Edits to a nanobody against an ASCH domain-containing protein

The target is an ASCH domain-containing protein from leotiomyceta: MSFIDSYFQPLKEDSGRQRLSRSRSPSRREGERTRDRAASRNTMRSARTLTKSDAILPMREPYMQQIVTGEKTYEFRKYCLKQSVKRIWFYSTAPQSSIEYICEILPARTRNPGDLALEEDGLGNKEFNTRHKDWEGYDFAYKILAVYRIEKPIALNDLRDDHGMRSAPRGLVYAPQSLLEFVEWQKQSKLR

The starting nanobody, numbered sequentially rather than by an antibody scheme: DVQLVESGGGLVQAGGSLRLSCAASGFNSSDSSGYWGRQAPGKGREWVSGINKDGKYIYYADSVKGRFTISRDNAKNTLYLQMNNLKPEDTALYYCARLDPPPPPKEYWGQGTQVTVSS

Predicted structure:
Amino acid sequence: MSFIDSYFQPLKEDSGRQRLSRSRSPSRREGERTRDRAASRNTMRSARTLTKSDAILPMREPYMQQIVTGEKTYEFRKYCLKQSVKRIWFYSTAPQSSIEYICEILPARTRNPGDLALEEDGLGNKEFNTRHKDWEGYDFAYKILAVYRIEKPIALNDLRDDHGMRSAPRGLVYAPQSLLEFVEWQKQSKLR
Amino acid sequence: DVQLVESGGGLVQAGGSLRLSCAASGFNSSDSSGYWGRQAPGKGREWVSGINKDGKYIYYADSVKGRFTISRDNAKNTLYLQMNNLKPEDTALYYCARLDPPPPPKEYWGQGTQVTVSS
């Protein structure tokens, strides 16, 4: 077993379709209804938990650094995130086993007839545009608008203990409301 | 056959310098990103530095910034790591990697070269 396997786990992001339907269970409904009187200013946030604004996706190093440095300007996936998703929280797989980076994104660009080509100034953009055979199934491109580094990375244990995640994200998971309330994005370092 | 061969490791005293090389053969690596990683005995693996195909994008781990410099010579199909002001905690097996950009990425790995920094 090579030490590379501890850093470079297989990227199987599309295998999380079943998990997509389970991972945003609105099990905290009773809290939102009863908290309105004490936190009336928070009623709008409670209503917004039904709108999936944030997705958690797995990422391996050093591929995350391609996004951080700006070499990679789009994130390519085989599945379409809900149109409401504005941010991707990247879960760094073992050995980091934590969320350290959050990216703001645009909704998916596609490559259907009549669609504009991506700017060919980023890693993989030309291959997406030309339907390179190794891009089979990667039909959705999410432009990276901003990259934030979380001041205190959120470890897998904290995700389990405080946010109800039973296992490490292996594919798409929509961020639970408790996680969104835990992290104040405006306090995090904007890298670009 | 594709090979990445590291060289330039050795024993050096703290404060010294080494220059590692990684020669690629069996493919033209000029279109791939180049990376250096390291693993100290009994410790986890760590990515040290990376450089894209035209050198426009470079990253360094926080632990080596200001002391290490990555570079590449595409005409010689070679990746370099200049290591200055070496410290005992830099002691590790240093390995290079070339990673292709397409998903799924092609990954090529060297066997590593030992760097030992004595106090």

All structures and effects on binding described here come from computation, not from measurement.

1. The edit Y57R, in the binder's CDR2, makes the design far less likely to bind, by the model. In the starting design, which remains the baseline, the Y57 ring lies against target T69, G70 and E71. With arginine, the nanobody cannot be placed reliably. A positive charge might seem to suit E71, but a flat ring probably fits better over the backbone that glycine leaves exposed.

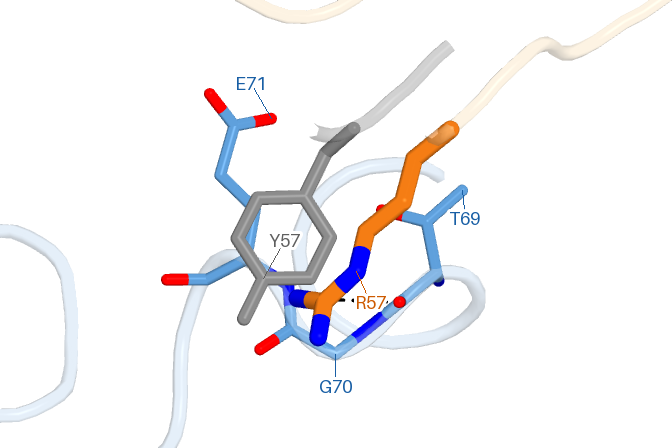
Binder Y57R beside target T69, G70 and E71, with the old side chain gray, the new one orange and target residues blue. Only one of the repeated predictions is pictured each time, with dashes for its possible hydrogen bonds; only those that persist from model to model count as bonds in the text.

2. Pairing Y57H with the CDR3 edit P103Y sharply lowers the modelled likelihood of binding. In the baseline, Y57 covers target T69 to E71, while P103 rests on target W135 and Y138, a common pairing of proline with aromatic rings. The edited design has no dependable pose, and neither edit can be blamed separately.

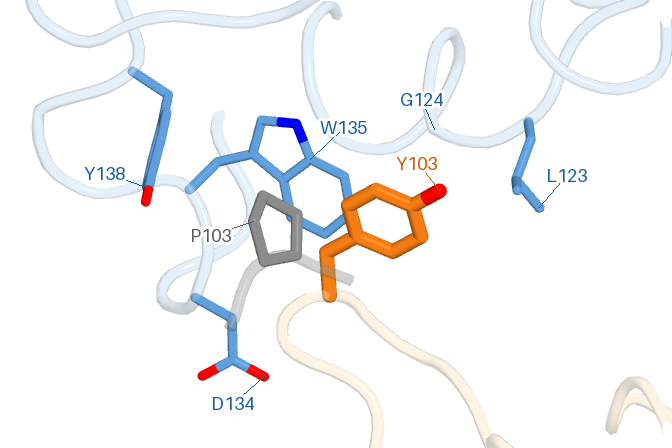
P103Y, overlaid on the baseline pose, with target D134, W135 and Y138.

3. With Y59N in CDR2, the model finds binding much less likely. Tyrosine packs against Q65 in a target helix, and the shorter, more polar asparagine may be unable to cover that surface. The new complex is too uncertain to confirm this.

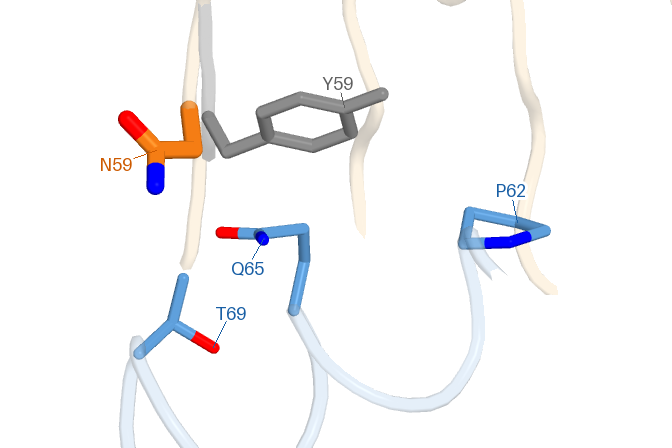
Y59N, overlaid on the baseline pose, with target P62, Q65 and T69.

4. The CDR3 edits P102T and E107L give a design far less likely to bind, by the model. P102 only grazes target W135, but E107 forms a salt bridge with target R60 and a hydrogen bond with Y63. Leucine can make neither, which could explain why no clear pose emerges, although removing the proline may also matter.

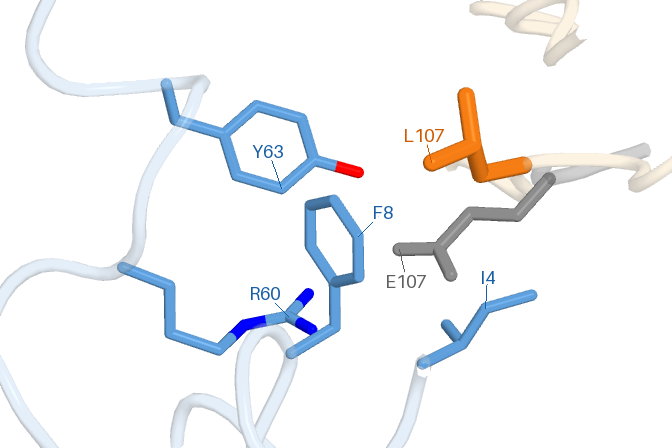
E107L, overlaid on the baseline pose, with target R60 and Y63.

5. P101Y, in CDR3, raises the predicted likelihood of binding, and this design becomes the baseline. Proline meets target L123, whereas tyrosine also reaches F3 and W135. The pose shifts, bringing binder P102 against target E127 and breaking the hydrogen bonds from binder S33 to target E71 and from binder Y35 to target Q66. Broader hydrophobic contact appears to outweigh those losses.

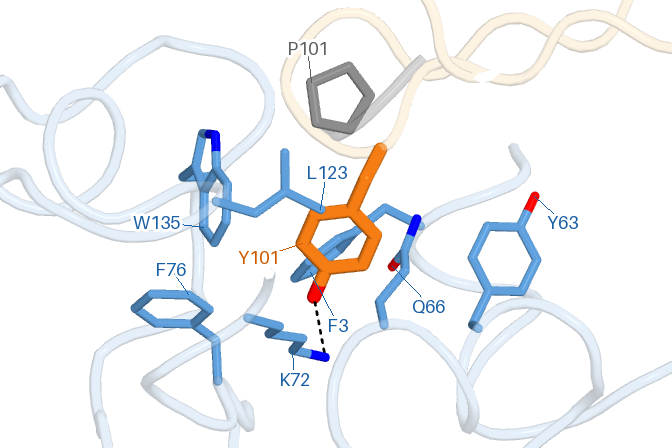
P101Y among target residues including F3, L123 and W135.

6. Y57S and Y101V together leave the design much less likely to bind in the model. Both remove an aromatic ring, one from target T69, G70 and E71, the other from target F3, L123 and W135. The smaller side chains plausibly leave these patches uncovered, but there is no reliable structure to inspect.

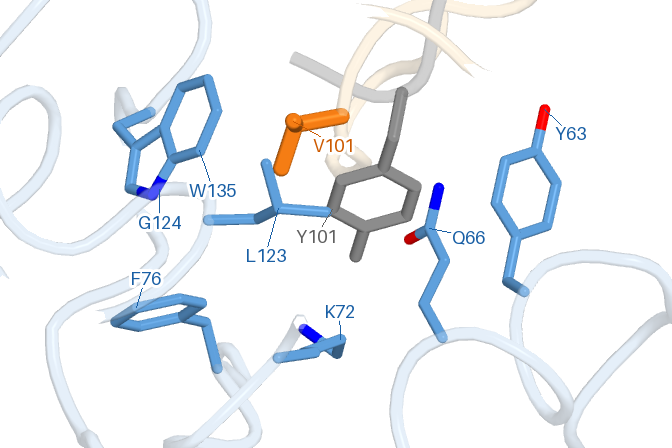
Y101V near target L123, G124 and W135.

7. When N52R in CDR2 accompanies P102G, the predicted chance of binding falls steeply. In the baseline, N52 just brushes target E71, and P102 sits against target G124, E127 and W135. Arginine may crowd its site or glycine may loosen the loop, but the model settles on no pose that could distinguish the two.

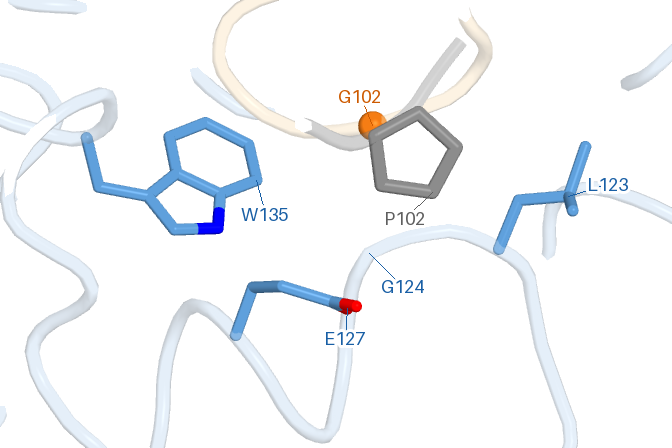
P102G with target G124, E127 and W135.

8. The CDR3 edit P104V makes binding less likely, by the model, and is not kept. Proline packs against target D134, which valine scarcely reaches. As the pose adjusts, binder P103 gains target Y138 and binder W109 gains target I4, while binder P102 loses target E127. This mixed exchange does not clearly explain the decline.

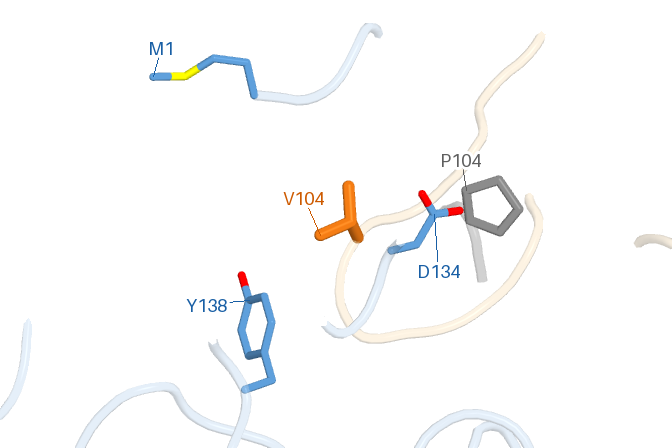
P104V, with the old binder overlaid on the new pose, near target D134 and Y138.

9. A design carrying D100G and P105S in CDR3 is more likely to bind, by the model, and becomes the baseline. D100 has no steady partner, while glycine lightly touches target Y63. P105 packs against target F3, while serine only skims F3 and D134. The pose moves, and binder P102 loses target E127. Added contact hardly accounts for the gain, so a more pliable loop may be responsible.

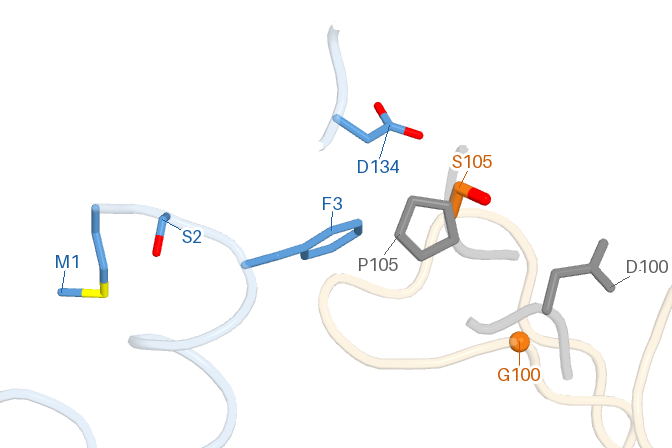
P105S and D100G with target M1, S2, F3 and D134.

10. P102I lowers the modelled likelihood of binding. In this baseline the proline has no lasting target contact, and isoleucine, in a shifted pose, gains one with target W135. That the design still fares worse suggests that proline serves here by shaping the loop.

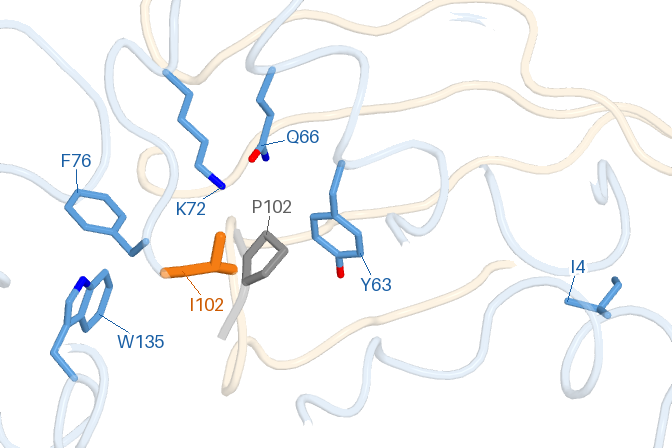
P102I near target Y63, Q66 and W135.

11. Combining L99F and Y101M in CDR3 makes predicted binding far less likely. Phenylalanine keeps leucine's partners, target P62 and Y63. Methionine retains target L123 but trades tyrosine's G124 and W135 for E127, and the altered pose puts binder P104 against target D134. Lost aromatic contact with W135 is a plausible cause, though extra bulk at position 99 cannot be excluded.

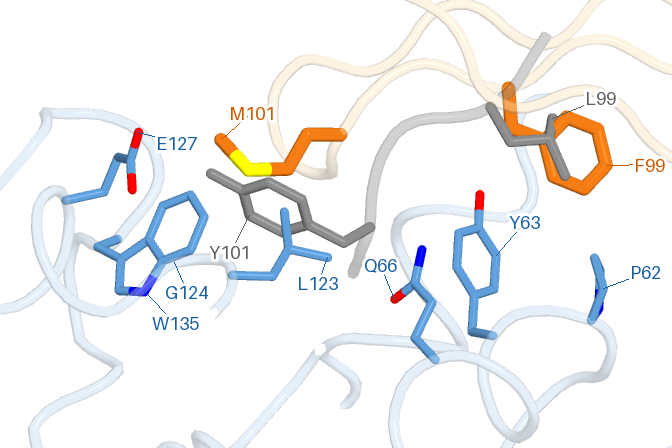
Y101M and L99F with target P62, Y63, L123, E127 and W135.

12. P104V, now made alongside G100 and S105, yields a design that is more likely to bind, by the model, and it becomes the baseline. Here proline lies against target F3, and valine, after a shift in pose, packs against W135. In design 8 the same valine merely grazed target D134. The intervening loop edits seem to let it reach a suitably hydrophobic partner.

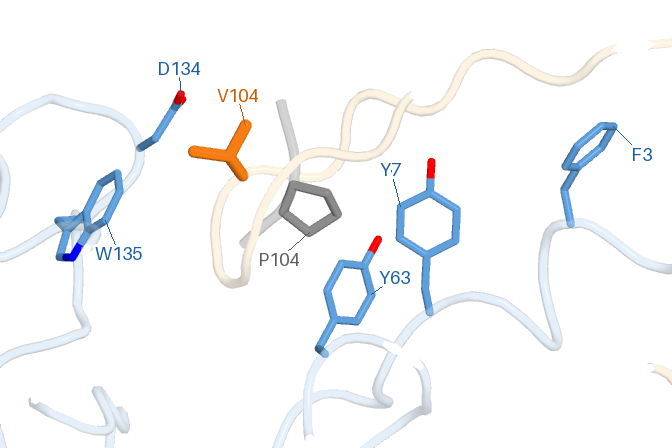
P104V with target F3, D134 and W135.

13. D54N in CDR2 leaves the predicted likelihood of binding about the same, and the baseline stands. Neither side chain contacts the target steadily, so the charge here appears unimportant. The hydrogen bond from binder E107 to target Y63 disappears without evident cost.

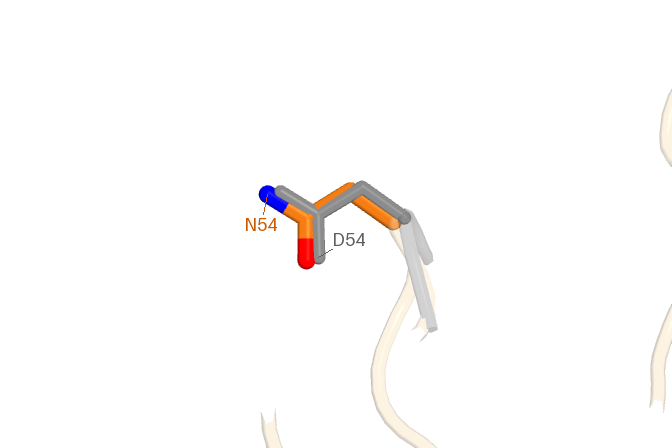
D54N, with no target residue close enough to draw.

14. Y57R with P103A is far less likely to bind, by the model. Arginine keeps tyrosine's contacts with target T69, G70 and E71 and adds hydrogen bonds to the backbone of the first two. Alanine gives up proline's packing against target W135 and barely reaches Y138. Elsewhere, binder S33 gains a hydrogen bond to target E71 and binder V104 meets target D134, while binder W47 loses its hydrogen bond to the target's E61 backbone. The new bonds apparently cannot replace the two rings, though the share of each edit is unknown.

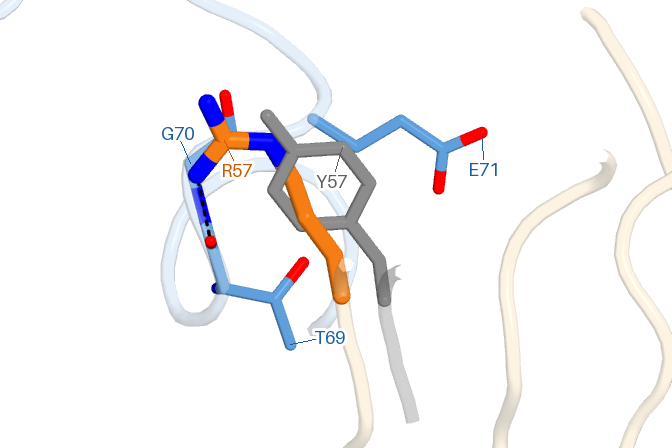
Y57R with target T69, G70 and E71.

15. The reversion S105P makes binding less likely in the model, so serine stays. Serine has no steady contact in this baseline, whereas proline packs against target Y63. The cost may therefore lie in proline's constraint on the backbone, which suggests that P105S contributes to the gain in design 9.

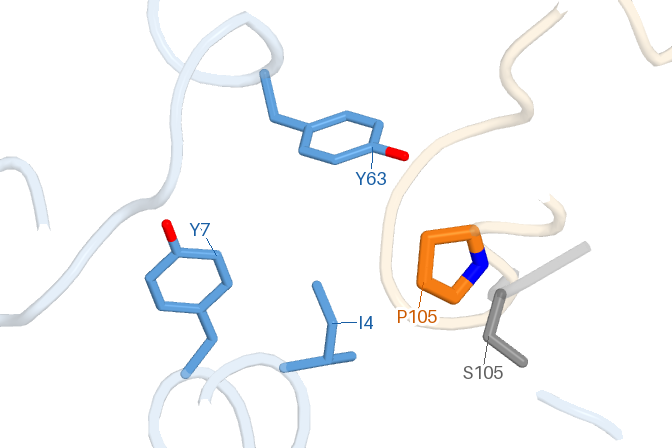
S105P near target I4, Y7 and Y63.

The best overall is design 12, which carries D100G, P101Y, P104V and P105S. It has a confidently predicted interface and, by the model, is far more likely to bind than the start. Its sequence is: DVQLVESGGGLVQAGGSLRLSCAASGFNSSDSSGYWGRQAPGKGREWVSGINKDGKYIYYADSVKGRFTISRDNAKNTLYLQMNNLKPEDTALYYCARLGYPPVSKEYWGQGTQVTVSS

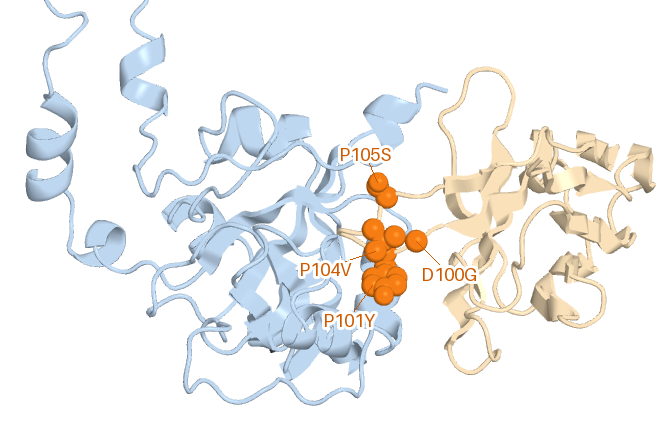
The whole final complex, with the target pale blue, the binder pale orange and side chains that differ from the start as orange spheres.

The predictions favor a binder that covers this target with rings and nonpolar side chains. In CDR2, that means Y57 over target T69 to E71 and Y59 against target Q65. In CDR3, Y101, P103 and V104 gather around target W135, with Y101 extending to target L123 and G124, and P103 to target Y138. Binder Y35, W47 and L99 surround target P62, though none is edited alone. Binder E107 supplies an acid for target R60, while binder Y35 and the G100 backbone form hydrogen bonds with target Q66.

The predictions also favor a particular CDR3 pattern: proline at 102, serine at 105, and valine at 104 once G100 and S105 are present. They argue against replacing the interface tyrosines with smaller, charged or flexible residues and, less certainly, against removing P103 or E107. An extra contact is a poor guide on its own, since the edits that add one at positions 102 and 105 make predicted binding less likely.